The binder covers a patch of a lipoate--protein ligase from a Desulfobacterales bacterium, where strands and loops present two phenylalanines, a proline, several glycines and scattered charges. Every structure and change in binding described here is computed, and none has been tested in an experiment.

Target: MQQRDKDEALQIKMDELKTLMMNDSWLYIRAGTKIVHEVHKARGGLIRADFEVREGRLGRVCLSGDFFYFPGKAVTRLESRLEGRPTEEAPTVLTQFYSEEGIEIPGIKVDDWMKVLDVRGR

Starting design, an 87-residue minibinder: SRREQYLALIAELRRLQEEYGDDPEMLKAGILAAMPIIKQMAAESPPAAAERLNKAYDFFEERLKSGDDDMLDFRIERVIVLLETLA

Computed backbone of the complex, before any changes:
């Protein structure tokens, strides 16, 4: 592949990205996917959720922030439990998750997570 | 007792919040003063408690190194919540 062709292909991809970013509202509508970014200050720390909603279901879920959790894989495990589930099932998933032996996220409860995961009325 | 020591540490951190919540330099000084106490308690605690005390210590150390003074009161609250799991 000639260097000129690679440079041109990269520029085309950058132009496409710029267009999509400038038309964020249209991107949500055309893809049928809602992208949600929410932050909440819980007593146990700052929590953040970044996730997709498509046809009433949670897509990719990224949970992050500045809080303590046990075991070290707890957050990754919760992300996996939420992915693919109907959005209205999030409280049930969270309640069941917190019932598991060894799971502890001090100061962050189901209601705290629902403040960043609840898409009703949005 | 060990429980009394954890409760005393929590009380000191809350007093720091109450007295200096709007004073980042005093909050940092108080955190610095608390850190060796946390480390000593970790050395004297069972492994599960020591893990949590060491996480509290590491969190404070990282925040002081970051130079980011925003939300120090909130960050102290996060550590208090963790320490409450020991009492």

All edits are to the binder, and each mutant is built on and compared with the working design, the best so far.

What do Lys55Ile and Glu77Leu do, when Lys55 lies against target Phe68 and Phe70, and Glu77 forms a salt bridge with target Arg43?

Prediction: Predicted affinity falls. Ile55 keeps both ring contacts, but Leu77 only grazes Arg43, so the lost charge pair is the likelier cause.

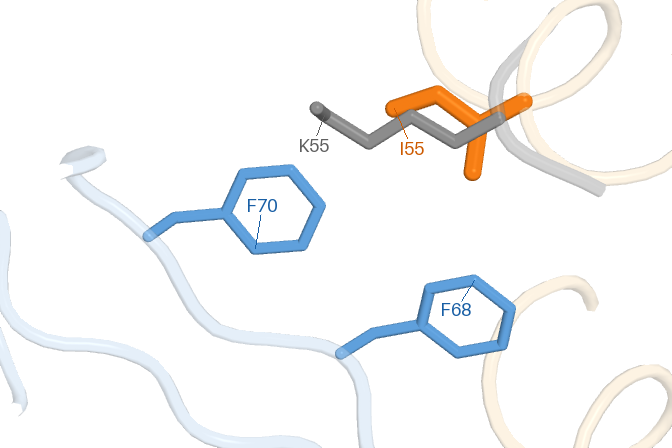
Lys55Ile beside target Phe68 and Phe70, with the old side chain gray, the new one orange and target residues blue. Throughout, dashed lines are the polar contacts of just the one model drawn; the text counts only contacts that most of the models share.

How do Leu7Ala and Phe74Tyr fare, with Leu7 making no lasting target contact and Phe74, in helix 4, resting on target Lys41 and Gly45?

Prediction: Predicted binding is stronger, and both edits enter the working design. Tyr74 keeps that packing and adds hydrogen bonds to the backbone of target Ala42, Gly45 and Leu46. Its hydroxyl probably helps, though Ala7 arrives with it.

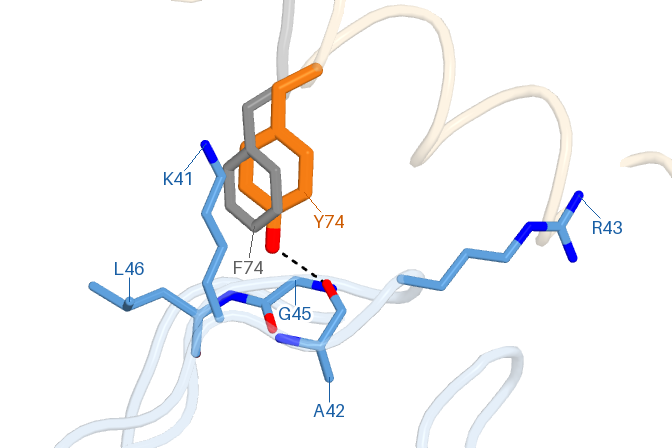
Phe74Tyr with target Lys41, Ala42, Gly45 and Leu46.

What about Arg52Tyr with Ile80Trp, where Arg52 touches target Phe70 and pairs with target Glu104, while Ile80 brushes target Arg43?

Prediction: Predicted affinity falls sharply, and no reliable bound arrangement emerges. Lost charge or added bulk could be responsible.

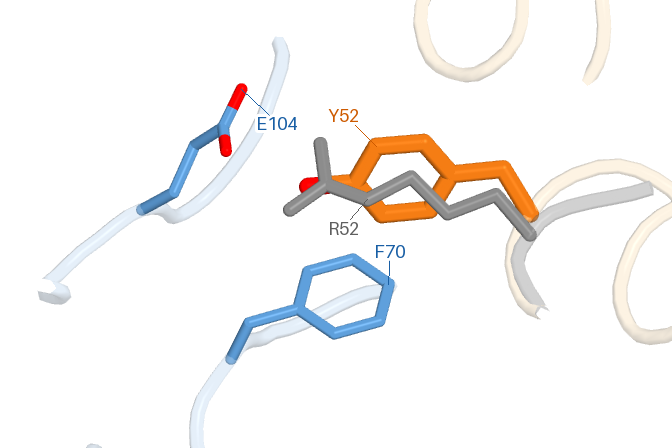
Arg52Tyr overlaid on the earlier pose, with target Phe70 and Glu104.

What follows from Tyr74Phe and Glu84Arg, given Tyr74's bonds to the target backbone and Glu84's salt bridge with target Arg43?

Prediction: Predicted binding is far weaker, with the binder's placement uncertain. Arg84 would plausibly repel Arg43, though the hydroxyl disappears too.

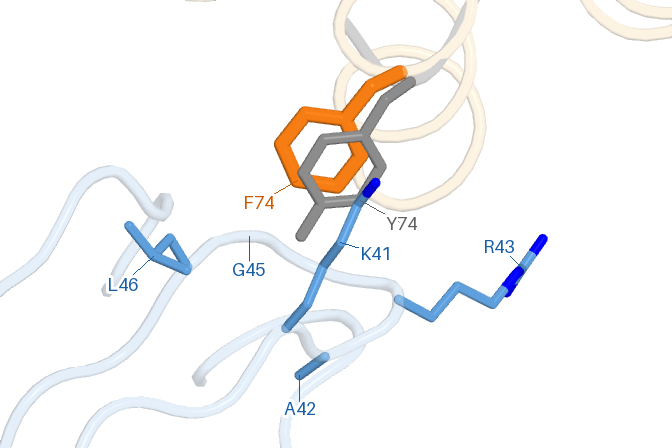
Tyr74Phe overlaid on the earlier pose, with target Ala42, Gly45 and Leu46.

How do Glu77Asn and Leu82Met compare, when Glu77 pairs with target Arg43 and Leu82 sits on target Phe68 and Phe70?

Prediction: There is a large fall in predicted affinity. Met82 keeps both rings and reaches target Pro106, while Asn77 hydrogen-bonds to Arg43's backbone. That bond may be a poor substitute for the salt bridge.

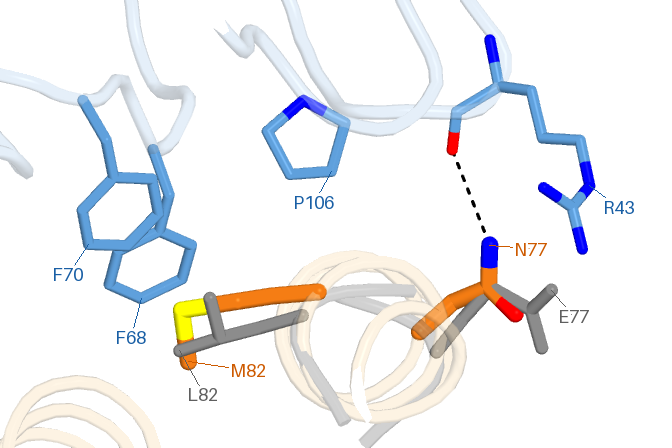
Leu82Met and Glu77Asn near target Arg43, Phe68, Phe70 and Pro106.

What comes of Lys55Val and Met71Asp, where Lys55 spans target Phe68 and Phe70, and Met71, in a loop, skims target Lys41?

Prediction: Predicted binding weakens. Asp71 gains a salt bridge with Lys41, but the short Val55 no longer reaches Phe70, which may outweigh it.

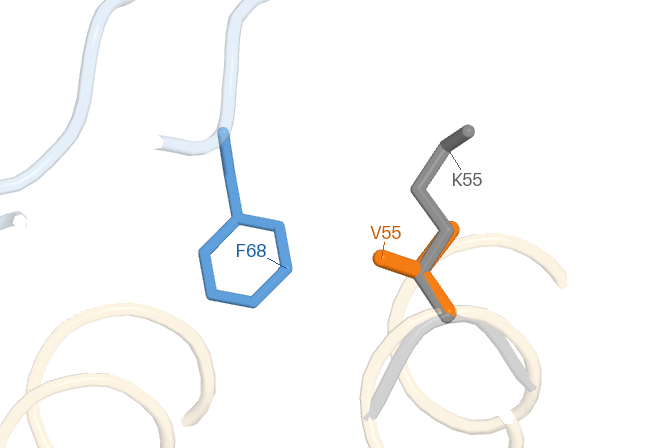
Lys55Val beside target Phe68.

And Lys55Tyr with Glu77Leu, replacing the lysine on those two target rings and a partner of target Arg43?

Prediction: Predicted affinity falls. Tyr55 covers both rings, while Leu77 hardly meets Arg43. As in the first mutant, suspicion rests on the missing salt bridge.

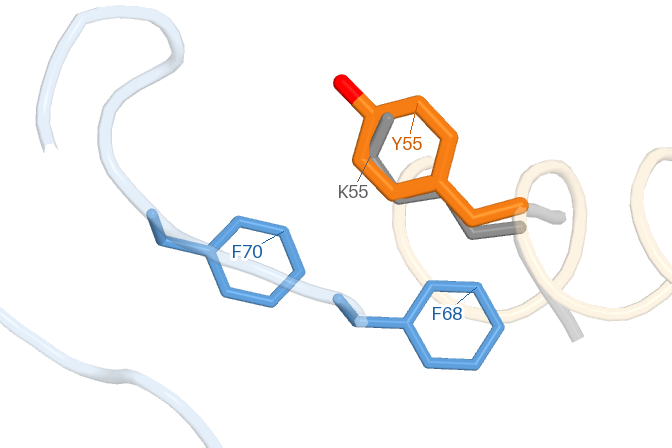
Lys55Tyr beside target Phe68 and Phe70.

What happens with Gln40Lys and Met71Asp, when Gln40 has no steady target contact and Met71 just reaches target Lys41?

Prediction: Predicted affinity rises, and the working design takes both edits. Lys40 makes no steady contact either, so Asp71's salt bridge with Lys41 is the likelier source. This also suggests Val55 was the earlier liability.

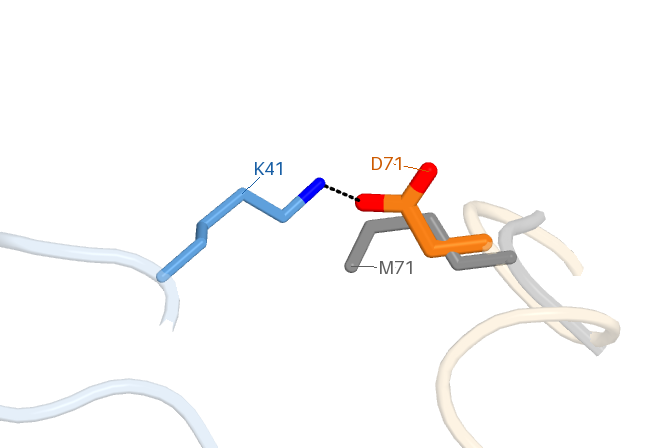
Met71Asp beside target Lys41.

How do Val79Ala and Val81Ile fare, with Val79 grazing target Phe68 and Val81 nestled against target Arg43 and Pro106?

Prediction: The mutant's predicted binding is weaker. Ala79 still grazes Phe68 and Ile81 adds target Gly107, but binder Tyr74 loses its bonds to target Gly45 and Leu46. The edits may shift helix 4.

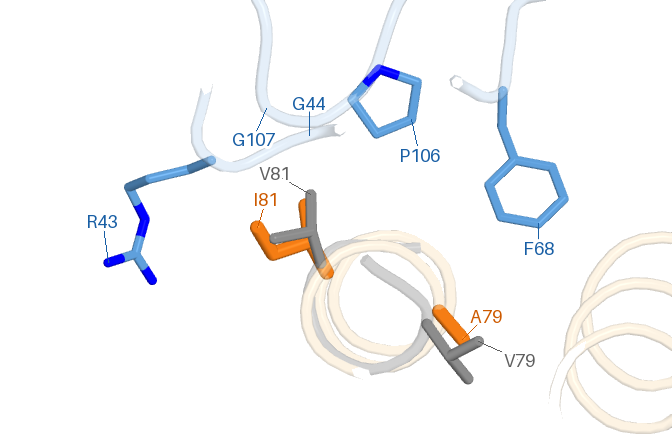
Val81Ile and Val79Ala near target Arg43, Phe68, Pro106 and Gly107.

What do Arg52Met and Lys55Trp bring, where both old residues touch target Phe70, Arg52 pairs with target Glu104 and Lys55 meets target Phe68?

Prediction: Predicted affinity falls steeply. Met52 lies against Phe70, Glu104 and target Pro106 without a salt bridge, and Trp55 trades Phe70 for target Tyr69. Binder Asp71 loses its charge pair and Tyr74 some backbone bonds, suggesting that new packing here unseats the other end.

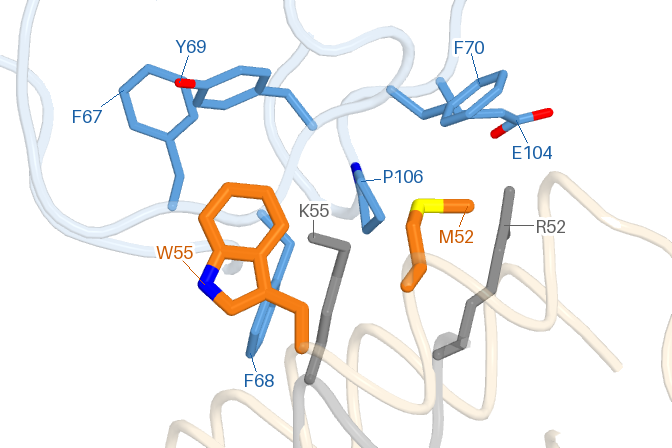
Arg52Met and Lys55Trp near target Phe68, Tyr69, Phe70 and Glu104.

What does Tyr74Met do alone, replacing the ring on target Lys41, Ala42 and Gly45 and its backbone hydrogen bonds?

Prediction: Predicted binding is weaker. Met74 only skims Ala42; a flexible chain apparently covers this stretch less well than a flat ring.

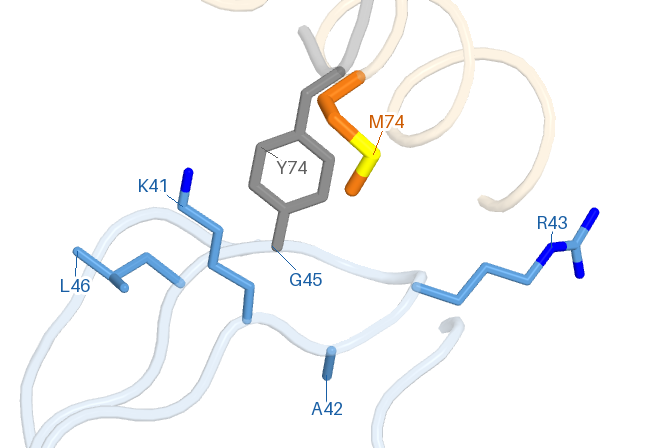
Tyr74Met with target Lys41, Ala42, Gly45 and Leu46.

What about Glu84Gln, at a salt bridge with target Arg43?

Prediction: Predicted affinity falls a long way. Gln84 still hydrogen-bonds to Arg43 and has nearly the same shape, which points to the charge as what matters.

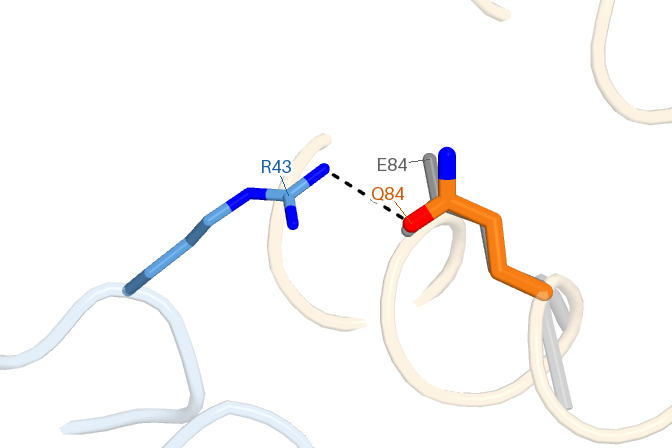
Glu84Gln beside target Arg43.

How does Tyr74Met combine with Leu82Val, when Tyr74 lies along target Lys41, Ala42 and Gly45, and Leu82 on target Phe68 and Phe70?

Prediction: Predicted binding is much weaker. Met74 makes only glancing contacts, and Val82 exchanges Phe70 for target Pro106. The drop exceeds that for Tyr74Met alone, suggesting position 82 needs leucine's reach.

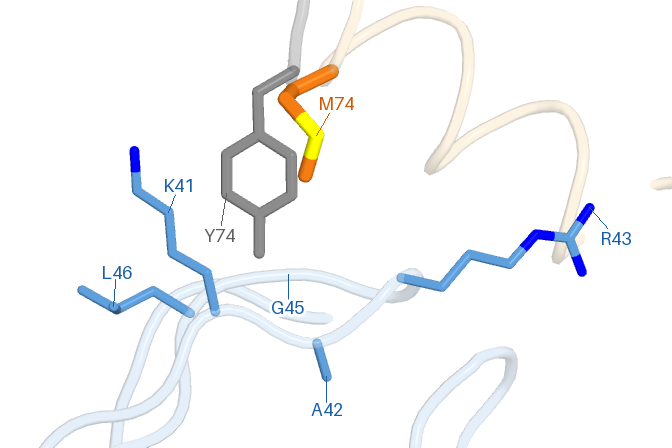
Tyr74Met with target Lys41, Ala42, Arg43 and Gly45.

What does Glu84Leu do in place of the charge pair with target Arg43?

Prediction: Predicted affinity falls. Leu84 scarcely touches Arg43, again implicating the lost charge. The contacts do not explain why it costs less than glutamine.

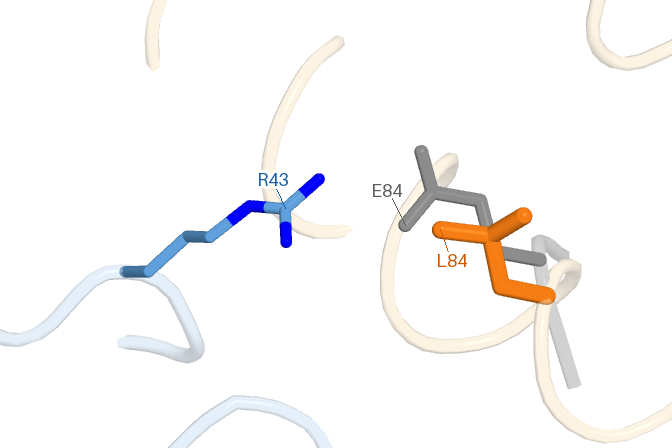
Glu84Leu beside target Arg43.

And Glu77Phe, where the glutamate both leans on target Arg43 and pairs with it?

Prediction: Far weaker binding is predicted, and the model finds no dependable pose. A ring could stack on arginine, but presumably cannot replace the acid here.

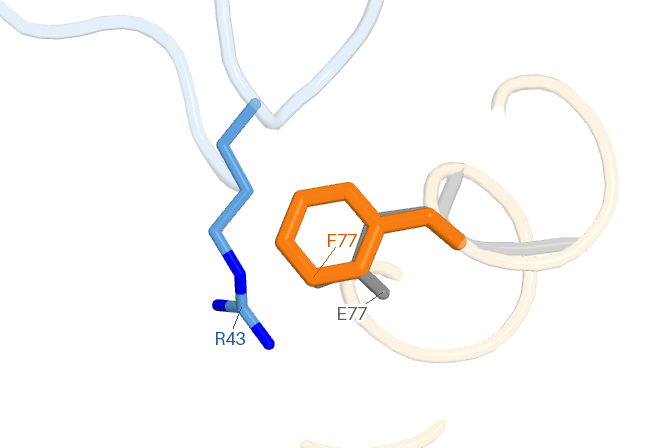
Glu77Phe overlaid on the earlier pose, with target Arg43.

What follows from Arg78Asn, when Arg78 rests on target Gly44, Gly45 and Asp66, forming a salt bridge and a backbone hydrogen bond with that aspartate?

Prediction: Predicted affinity rises sharply, and Asn78 joins the working design. It keeps the glycine contacts and hydrogen-bonds to target Arg43's backbone, while binder Arg75 takes over the salt bridge and binder Phe59 settles against Asp66. The shorter side chain probably fits better against glycines, which leave the backbone exposed.

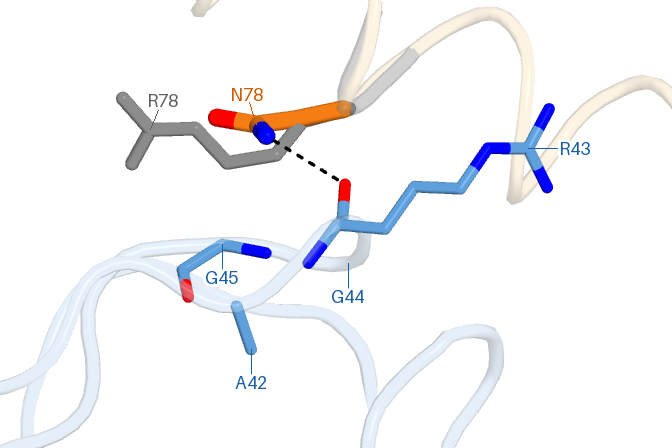
Arg78Asn with target Ala42, Arg43, Gly44 and Gly45.

How do Phe59Val and Val81Pro fare, with Phe59 on target Asp66 and Phe68, and Val81 on target Arg43, Gly44 and Pro106?

Prediction: Predicted binding becomes much weaker, and the bound position is unresolved. Proline may distort helix 4, and valine offers less surface than phenylalanine; either could be responsible.

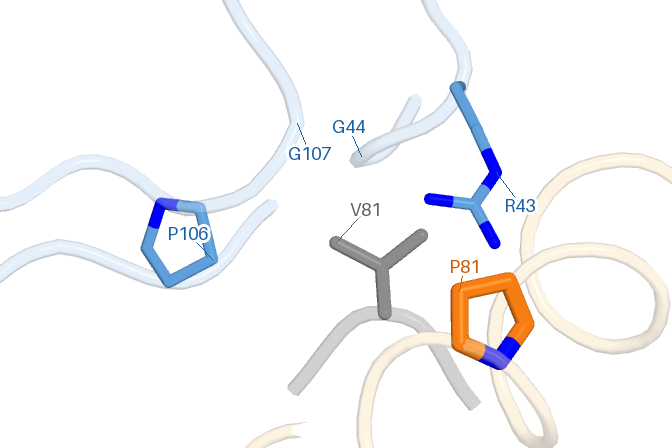
Val81Pro overlaid on the earlier pose, with target Arg43, Gly44 and Pro106.

What comes of Glu62Tyr and Tyr74Phe, where Glu62 has no steady target contact and Tyr74 bonds to the backbone of target Ala42, Gly45 and Leu46?

Prediction: Predicted affinity is about level, and neither edit is kept. Tyr62 finds no lasting partner, and Phe74 rests on target Lys41, Gly45 and Leu46 without hydrogen bonds. In this setting the ring seems to matter more than the hydroxyl.

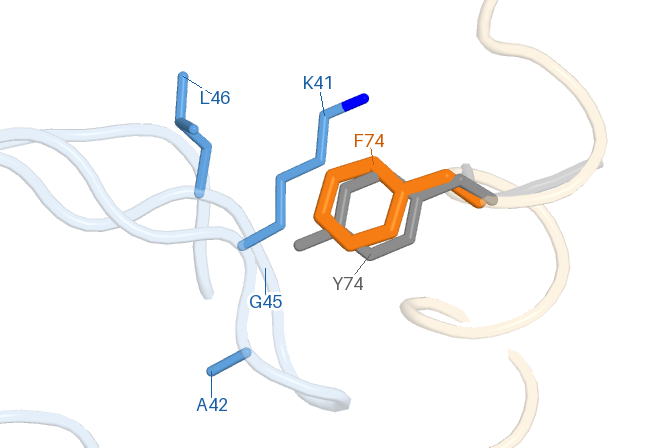
Tyr74Phe with target Lys41, Ala42, Gly45 and Leu46.

What do Glu51Tyr and Glu62Asp do, with Glu51 against target Phe70 and Glu62 lacking a steady target contact?

Prediction: Predicted binding is essentially unchanged, so the working design stands. Tyr51 stays on Phe70, and binder Asp62 and Phe59 meet target Met1, but binder Lys55 leaves Phe70. Gains and losses may cancel.

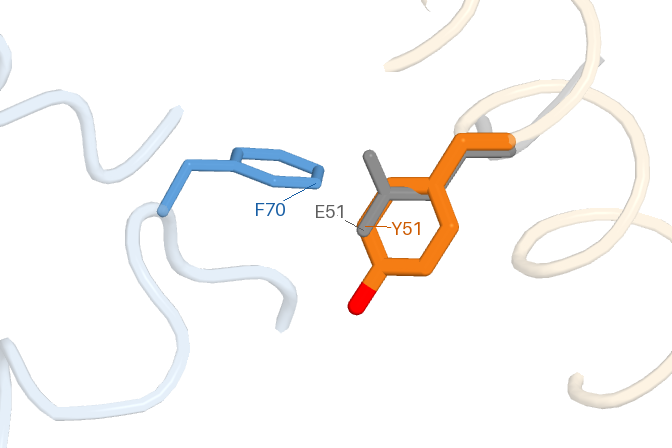
Glu51Tyr beside target Phe70.

The best design overall carries Leu7Ala, Gln40Lys, Met71Asp, Phe74Tyr and Arg78Asn. Its modelled interface is confident, and its predicted binding is far stronger than the starting design's.

Final design: SRREQYAALIAELRRLQEEYGDDPEMLKAGILAAMPIIKKMAAESPPAAAERLNKAYDFFEERLKSGDDDDLDYRIENVIVLLETLA

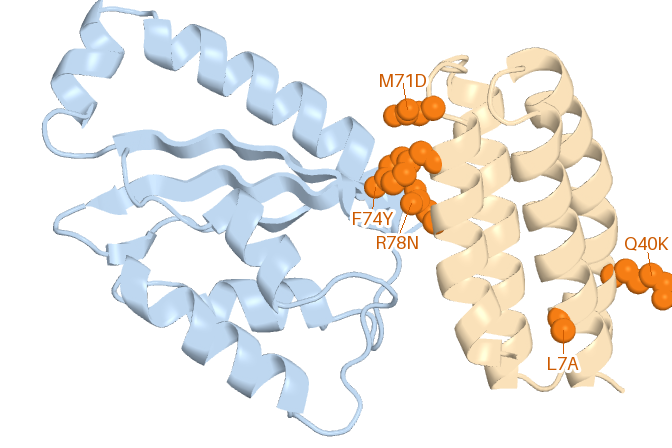
The whole final complex, with the target pale blue, the binder pale orange and the changed side chains as orange spheres.

What does this target want from a binder?

The predictions favor matched charges: binder Glu77 and Glu84 around target Arg43, with Asp71, Arg75 and Arg52 facing target Lys41, Asp66 and Glu104 respectively. Along the target's glycine-rich stretch, they favor an aromatic ring at binder position 74 and a short, polar asparagine at 78. Binder Lys55, Phe59 and Leu82 cover target Phe68, with Lys55 and Leu82 also reaching Phe70, and Val81 sits against target Pro106.

They argue most clearly against removing either acid beside Arg43 or putting methionine at 74. From paired edits, and so less certainly, they also disfavor valine at 55, 59 or 82, tryptophan at 55, replacing Arg52, and proline within helix 4.